How do you get a small protein to hold on to a surface where a strand lies beside helices, and where polar and nonpolar groups are mixed together? Every polar group we bury gives up water and needs a new partner, and every nonpolar patch needs a shape that fits it. Our target is a MaoC domain protein dehydratase from Segniliparus rotundus, and our binder is a 71-residue miniprotein.

Here is the target: MRMSRTLERDAAPIHDLSGHVGYVYTHPDYYEISREVIRDFARAAQDFHPFHWDEEAARAAGHPTIMAPITFASAYGIRIHEHMYRELNYVPGPMVQSEQKFQYSRPIYAGDRLRCEVEITSFRSSLGADISETKNTATLWDTGEPVLVGWTKLAARTGAVMDENVAKLVDEVMMRGNYA

And here is the starting binder: MYFIFLSRIRRIGDTYWVKQKMILVKPSNEEEAAEAARKAKEEFEKLVEEEEEEEDDDDDVEVQAFVMPFD

Backbone model:
């Protein structure tokens, strides 16, 4: 019997991650990076560089196939953070700003199967803002070869609970909501 | 509802710095969502150009925007 039933998550949500600094979420299944996913993202980003679209151009440049745009890690990373937040029953206040840094060991290619982890590296409250930092890693599922490391800094309003409608959207889409 | 992601991408050696802003919009239809995204991108590009001029930085900088519908 699986222990993933939602009834085990009836406890009130938390809004403070200070007790979870050092927590590492390891996603239990691989993420497969398909040609369609790469092209859908590239189209959405209006990134028409041939390395994301044309296998022959990519191969001529020494790559085995097409690759994801650099910012693809951001969209993918949002999903992994949402899984971690759901596991912790954490609901952030409204986000004010986000910053990210990526370091790639290799491009993300079509066909890659990624093992993904996210660590909470810091959490602090200052001057009405909750500032959290995370480190996420992606490795190849089968070999353990490094793919990328990402660092994310998120600033959210302290103590502000998202209104129910926004919180529901964040649960369905990602951990983002920037209200004016 | 739609999320508009605006990204400033700077490459320093082997590392990419991405500064990302996310905007939630509630347009009446898809045409209004697309127009909001285009307008937001143009405004963001101008801001990024102004920041680059002030910093006088010789690192590569690129701007990307994408829209994510929310069902």
């Amino acid at each position: 019997m699986r222990m993933s039933r939602t009834l085990e998550r009836d406890a009130a949500p938390i809004h403070d991650l200070s007790g979870h600094v050092g927590y590492v979420y390891t996603h239990p299944d691989y993420y497969e990076i398909s040609r369609e996913v790469i092209r859908d993202f590239a189209r959405a980003a209006q990134d028409f560089h041939p390395f994301h679209w044309d296998e022959e151009a990519a191969r001529a440049a020494g790559h085995p196939t097409i690759m994801a745009p650099i910012t693809f890690a951001s969209a993918y990373g949002i999903r992994i953070h949402e899984h971690m937040y759901r596991e912790l029953n954490y609901v952030p206040g409204p986000m004010v700003q986000s910053e990210q840094k990526f370091q790639y060991s290799r491009p993300i290619y079509a066909g890659d199967r990624l093992r993904c982890e996210v660590e909470i590296t810091s959490f602090r409250s200052s001057l009405g803002a909750d500032i959290s930092e995370t480190k996420n890693t992606a490795t190849l599922w089968d070999t353990g070869e490094p793919v990328l490391v990402g660092w994310t800094k998120l600033a959210a309003r302290t103590g502000a609970v998202m209104d129910e409608n926004v919180a529901k959207l964040v649960d369905e889409v990602m951990m983002r909501g920037n209200y004016a | 509802m739609y999320f508009i992601f605006l990204s400033r991408i700077r490459r320093i050696g082997d590392t990419y710095w991405v500064k990302q802003k996310m905007i939630l919009v509630k347009p009446s239809n898809e045409e209004e969502a697309a127009e909001a995204a285009r307008k937001a991108k143009e405004e963001f590009e101008k801001l990024v150009e102004e920041e680059e001029e002030e910093e006088d930085d010789d690192d590569d900088v690129e701007v990307q925007a994408f829209v994510m519908p929310f069902d």

All structures and binding effects here come from prediction, so take them as plausible guesses rather than measurements. A script picks the replacements, and each design is compared with the best so far, which we call the reference.

We begin with serine in place of Val18, on the binder's second strand. The starting binder has no reliable position on the target, so we cannot say what this valine touches. The design is a poorer predicted binder. It has no reliable position either, leaving no contacts to explain the result.

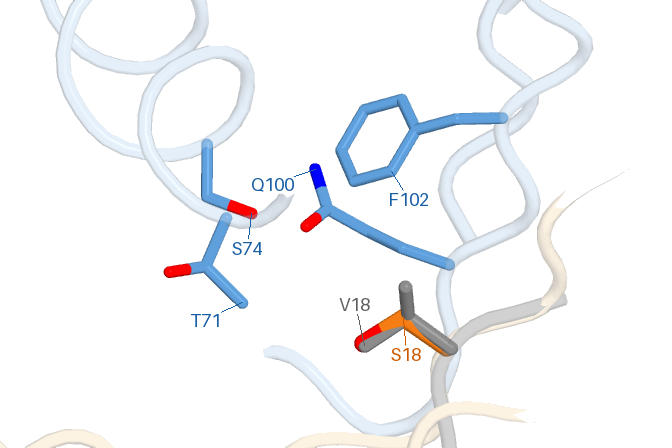
Serine in place of Val18, with the old side chain gray, the new one orange, and target residues Thr71, Ser74, Gln100 and Phe102 blue. Here and below, any dashes link polar atoms that lie close in one sampled model; the discussion ignores those that don't recur across predictions.

Next comes phenylalanine in place of Glu30, in the binder's helix, again with no known contacts beforehand. This is a better predicted binder, and it becomes the reference. The binder now settles into a definite position, with Phe30 against the target's Arg43 and Ala44. The ring probably supplies a nonpolar face for the alanine methyl and the arginine's hydrocarbon stem.

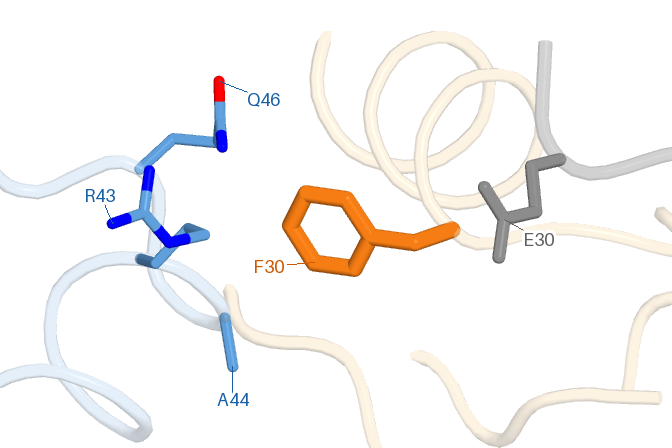
Phenylalanine in place of Glu30, with target residues Arg43, Ala44 and Gln46.

Further along the helix, we put lysine in place of Arg38, which just grazes the target's Gln46. Predicted binding is about the same, and we keep arginine. The binder shifts, and lysine finds no lasting partner, suggesting that the light touch is worth little.

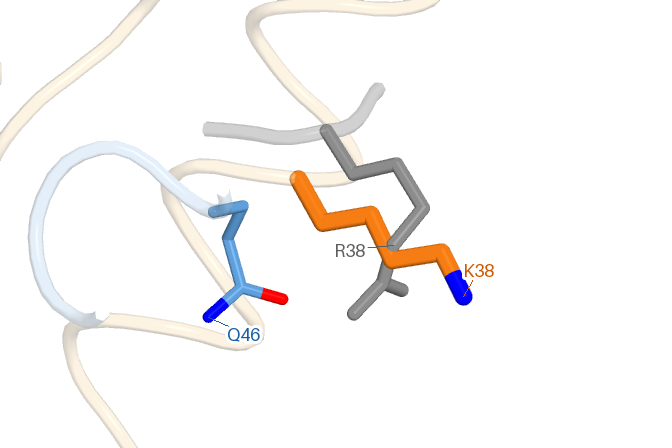
Lysine in place of Arg38, with the target's Gln46.

Now consider histidine in place of Phe30, the ring resting on the target's Arg43 and Ala44. The result is a much poorer predicted binder, with no dependable placement. Histidine is aromatic too, but smaller and more polar, so a ring alone is apparently not enough.

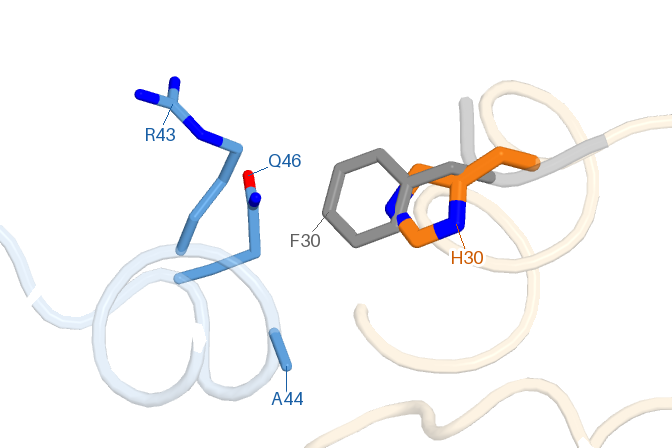
Histidine in place of Phe30, with target residues Arg43, Ala44 and Gln46.

What about lysine in place of Phe30, over those same target residues? This too is a much poorer predicted binder, and its position is uncertain. Lysine might be repelled by the target's Arg43, but negatively charged glutamate also falls short here. The likelier common thread is that this patch favors a broad hydrophobic side chain.

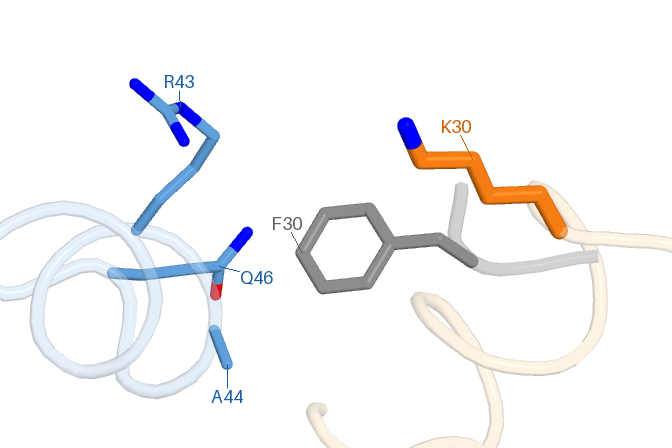
Lysine in place of Phe30, with target residues Arg43, Ala44 and Gln46.

On the binder's third strand, we try asparagine in place of Gln64, which lies against the target's Thr71 and hydrogen-bonds to it. We get a poorer predicted binder that cannot be placed reliably. The amide survives, but on a tether one carbon shorter, and it may no longer reach.

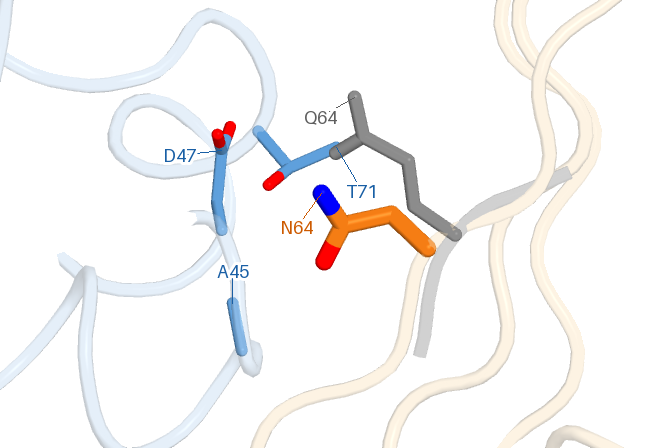
Asparagine in place of Gln64, with target residues Ala45, Asp47 and Thr71.

The next design combines tryptophan in place of Phe5 with asparagine in place of Asp14. Phe5, on the first strand, contacts the target's Ile78, while Asp14, in a loop, shares a backbone hydrogen bond with the target's Tyr104. Together they make a poorer predicted binder, without a settled position. Tryptophan may be too bulky, though this design alone cannot separate the replacements.

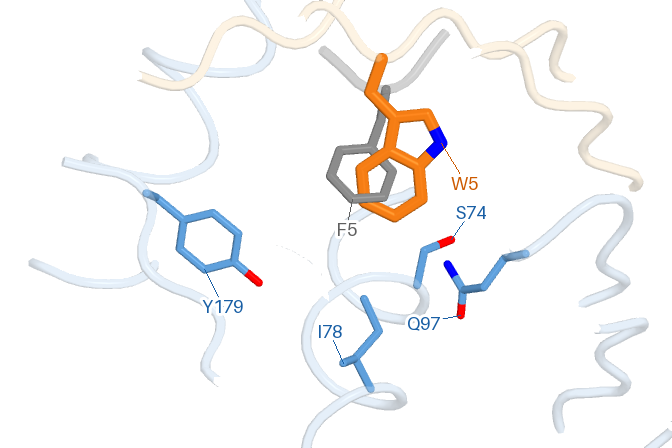
Tryptophan in place of Phe5, with target residues Ser74, Ile78, Gln97 and Tyr179.

Now take leucine in place of Met22, which sits on the second strand against the target's Val96 and Gln97. The design is a poorer predicted binder and loses its defined placement. Both side chains are hydrophobic, so shape probably matters: branched leucine may not follow the surface as slender, flexible methionine does.

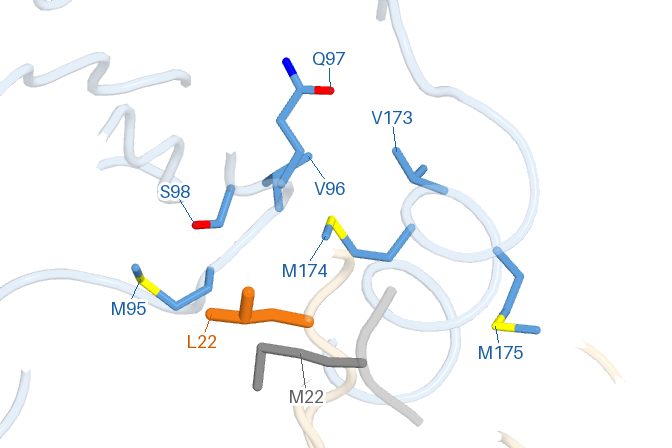
Leucine in place of Met22, with target residues including Met95, Val96, Gln97 and Ser98.

On the third strand, we pair isoleucine in place of Met68 with tyrosine in place of Phe70. Met68 touches the target's Ala75, Ile78 and Tyr179, while Phe70 has no steady partner. This gives a poorer predicted binder. Ile68 retains only Ala75, and Tyr70 grazes the target's Met162. The binder shifts, gaining some contacts along its second strand but losing the backbone bond from its Val67 to the target's Ala44. Losing methionine's reach is a plausible cause, although tyrosine may contribute.

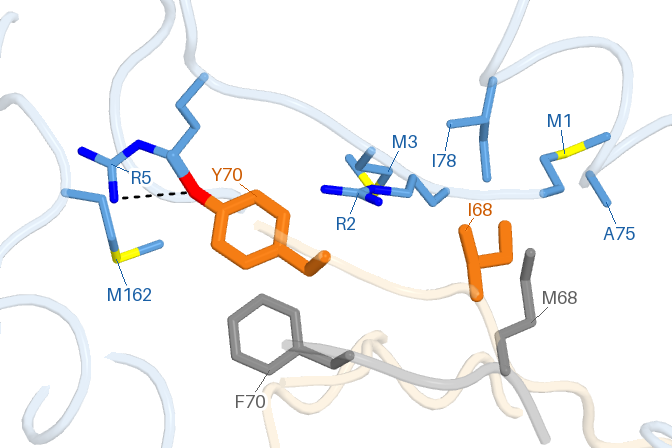
Isoleucine in place of Met68 and tyrosine in place of Phe70, with target residues including Ala75, Ile78 and Met162.

Staying on that strand, we put glutamate in place of Ala65, which lightly touches the target's Ala44 and Ala45. Here we have a much poorer predicted binder, with no trustworthy position. There is probably little room beside those alanines, and nothing to compensate a partly buried charge.

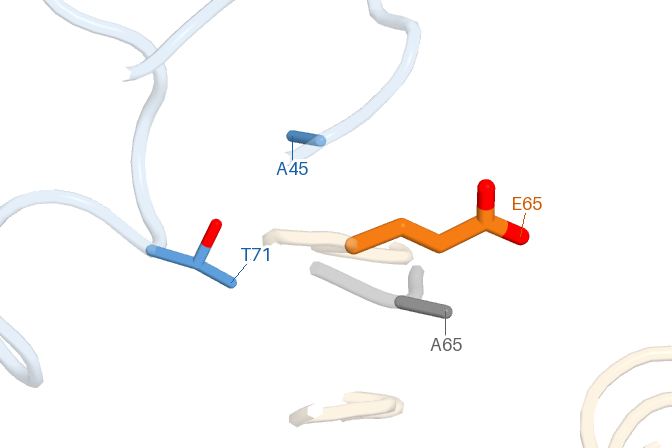
Glutamate in place of Ala65, with target residues Ala45 and Thr71.

Next are proline in place of Val18 and glutamine in place of Met22. Val18 makes a backbone hydrogen bond with the target's Gln100 and leans on its Phe102, while Met22 covers the target's Val96 and Gln97. The pair yields a much poorer predicted binder that finds no clear placement. Proline lacks the backbone NH used in strand pairing, and glutamine makes a hydrophobic contact polar, so either or both could be responsible.

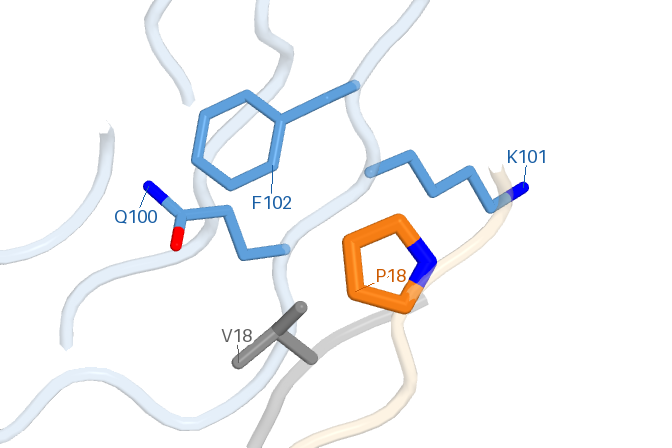
Proline in place of Val18, with target residues Gln100, Lys101 and Phe102.

Now we take asparagine in place of Asp14 by itself, at the loop position whose backbone bonds to the target's Tyr104. It is a better predicted binder, and Asn14 joins Phe30 in the reference. The same backbone bond remains, so the contacts do not explain the gain; perhaps a neutral side chain is easier to bring near the target. This also points to Trp5 as the liability in the earlier pair.

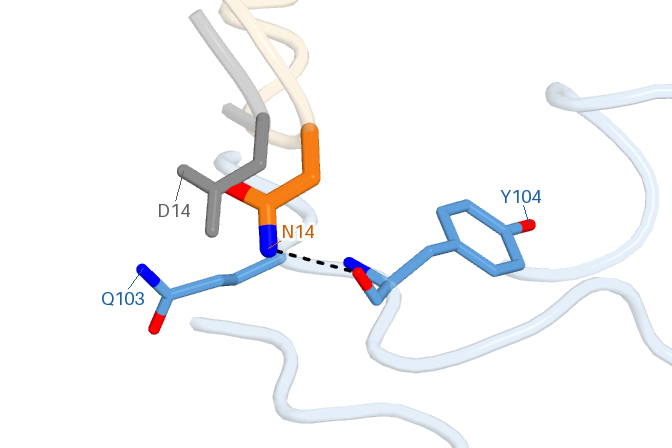
Asparagine in place of Asp14, with target residues Gln103 and Tyr104.

On the second strand, we try glycine in place of Gln20. This glutamine hydrogen-bonds to the target's Ser74 and Gln97, and its backbone pairs with the target's Ser98. The design is a much poorer predicted binder, and its placement becomes uncertain. Glycine removes a bridge between the target's helix and strand, and probably loosens the binder's own strand too.

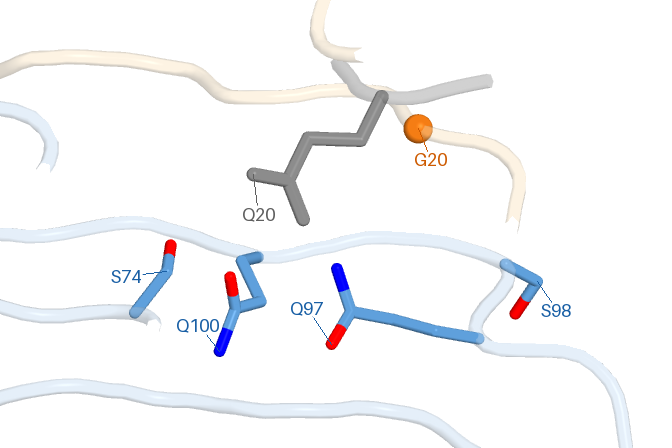
Glycine in place of Gln20, with target residues Ser74, Gln97, Ser98 and Gln100.

Then we have aspartate in place of Trp17, together with isoleucine in place of Ala34. Trp17, on the second strand, rests on the target's Lys101, and Ala34, in the helix, just brushes the target's Gln46. This is a better predicted binder, and both replacements enter the reference. The binder shifts, with Ile34 fitting against the target's Ala44 and Gln46, and Asp17 only skimming Gln100 and Lys101 on the target strand. Fuller packing may help, as may a negative charge near lysine, but we cannot credit either alone.

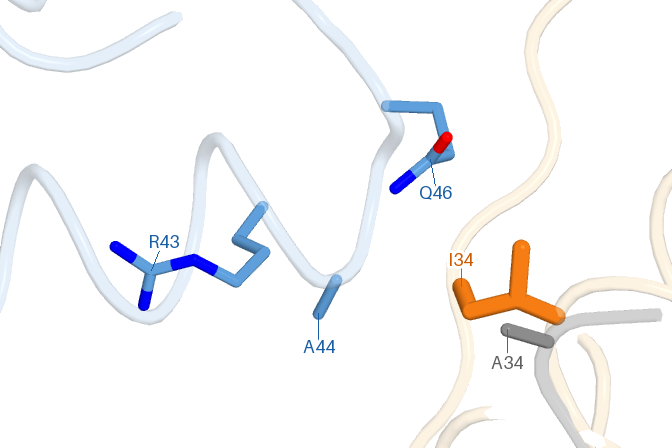
Isoleucine in place of Ala34, with target residues Arg43, Ala44 and Gln46.

Consider glutamine in place of Ser7, on the first strand, with isoleucine in place of Ala36, in the helix. Neither old residue has a steady target contact. The design is a comparable predicted binder, so the reference stands. Ile36 finds no partner, and Gln7 hydrogen-bonds to the target's Ser74. But the binder's Gln20 loses its own bond to that serine, amid other small rearrangements, so this looks like a trade.

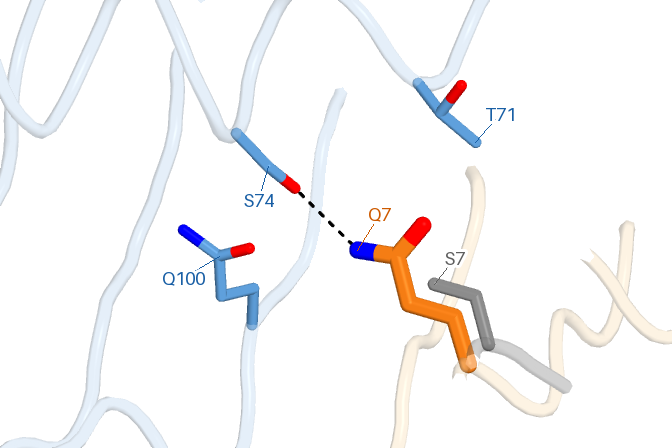
Glutamine in place of Ser7, with target residues Thr71, Ser74 and Gln100.

We return to glycine in place of Gln20, now in the reference carrying Asp17 and Ile34, where the glutamine still bonds to the target's Ser74, Gln97 and Ser98. Again it is a much poorer predicted binder. This time the binder holds a shifted position and keeps its backbone pairing with Ser98, but the bonds to Ser74 and Gln97 disappear. Backbone pairing apparently cannot stand in for the side chain.

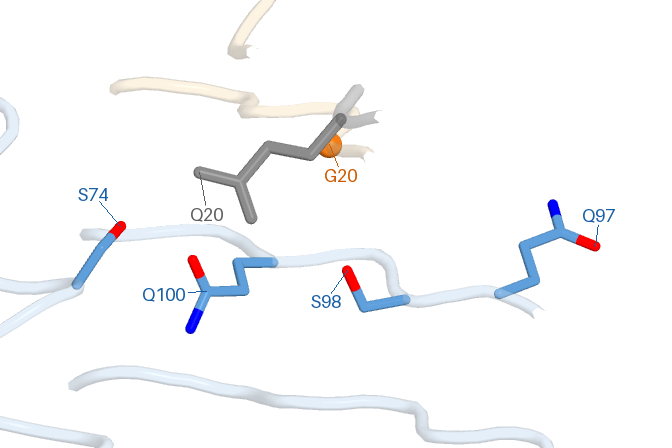
Glycine in place of Gln20, shown with the target's Ser74, Gln97, Ser98 and Gln100.

Now we put leucine in place of Lys21, on the second strand, and proline in place of Lys26, in a loop. Neither lysine consistently touches the target. The outcome is a poorer predicted binder. Leu21 grazes the target's Val96 and Gln97, while Pro26 makes no lasting contact. As the binder shifts, it gains contacts with the target's Met95 and Ser98, but Gln97 loses its packing with the binder's Phe5 and its hydrogen bond to Gln20. Either replacement may be disturbing the fit indirectly.

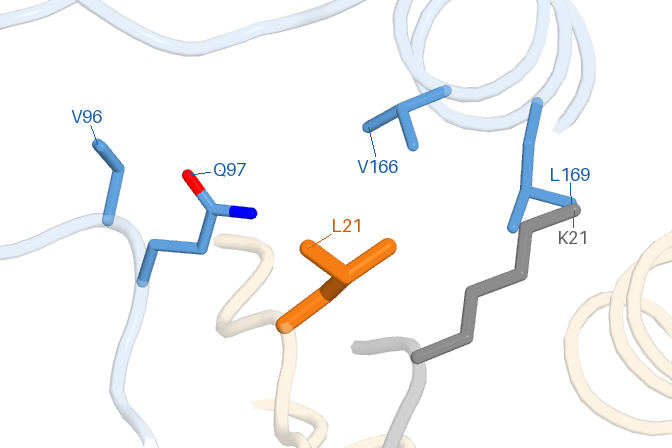
Leucine in place of Lys21, with target residues Val96, Gln97, Val166 and Leu169.

Back in the helix, we try methionine in place of Ala37, which has no steady target contact. Predicted binding is essentially unchanged, and alanine stays. Met37 reaches the target's Gln46, and the binder's Lys19 forms a salt bridge with the target's Glu99, while the binder's Gln64 comes away from the target's Ala45. The gains may be too exposed to matter, or may simply offset the loss.

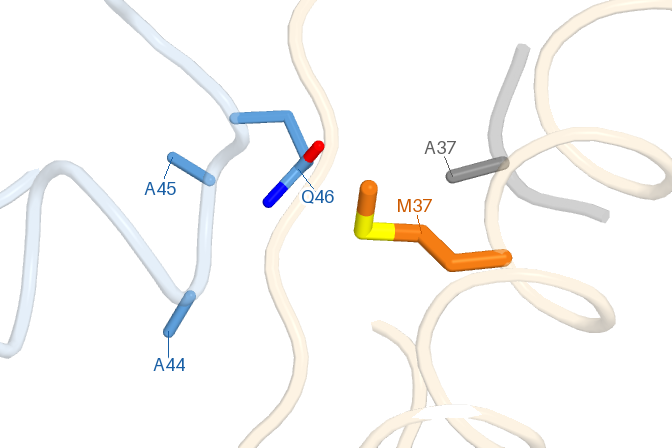
Methionine in place of Ala37, with target residues Ala44, Ala45 and Gln46.

Our best design therefore carries Asn14, Asp17, Phe30 and Ile34. It is a much better predicted binder than the start, with a confidently modelled interface.

Here is its sequence: MYFIFLSRIRRIGNTYDVKQKMILVKPSNFEEAIEAARKAKEEFEKLVEEEEEEEDDDDDVEVQAFVMPFD

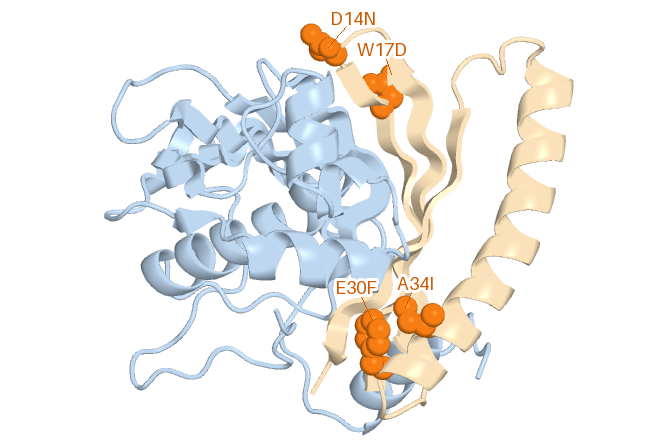
The whole final complex, with the target pale blue, the binder pale orange, and side chains that differ from the start as orange spheres.

So what does this target want? The predictions favor a binder strand paired along the target's own, with the backbones of binder residues Asn14, Tyr16, Val18 and Gln20 meeting target residues Tyr104, Phe102, Gln100 and Ser98, respectively. Along that stretch of the binder, they favor neutral asparagine at 14, strand-friendly valine at 18, a bridging glutamine at 20 and flexible methionine at 22.

Over the target's Arg43, Ala44 and Gln46, they favor hydrophobic cover from the binder's helix: phenylalanine at 30, and isoleucine at 34, which is supported only together with aspartate at 17. The binder's other strands also engage the target's helices, with the long amide of Gln64 reaching Thr71, Phe66 covering Phe41, the Val67 backbone bonding to Ala44, and Phe5 and Met68 sharing Ile78.

The predictions argue against polar or charged residues at binder position 30, glutamate at 65, glycine at 20, a shorter amide at 64 and leucine at 22, and probably against extra bulk at 5, proline at 18 and branching at 68. Added contacts bring no predicted gain in the designs that give up existing ones, so the favored approach is to cover the nonpolar patch while preserving the strand pairing and the side chains around it.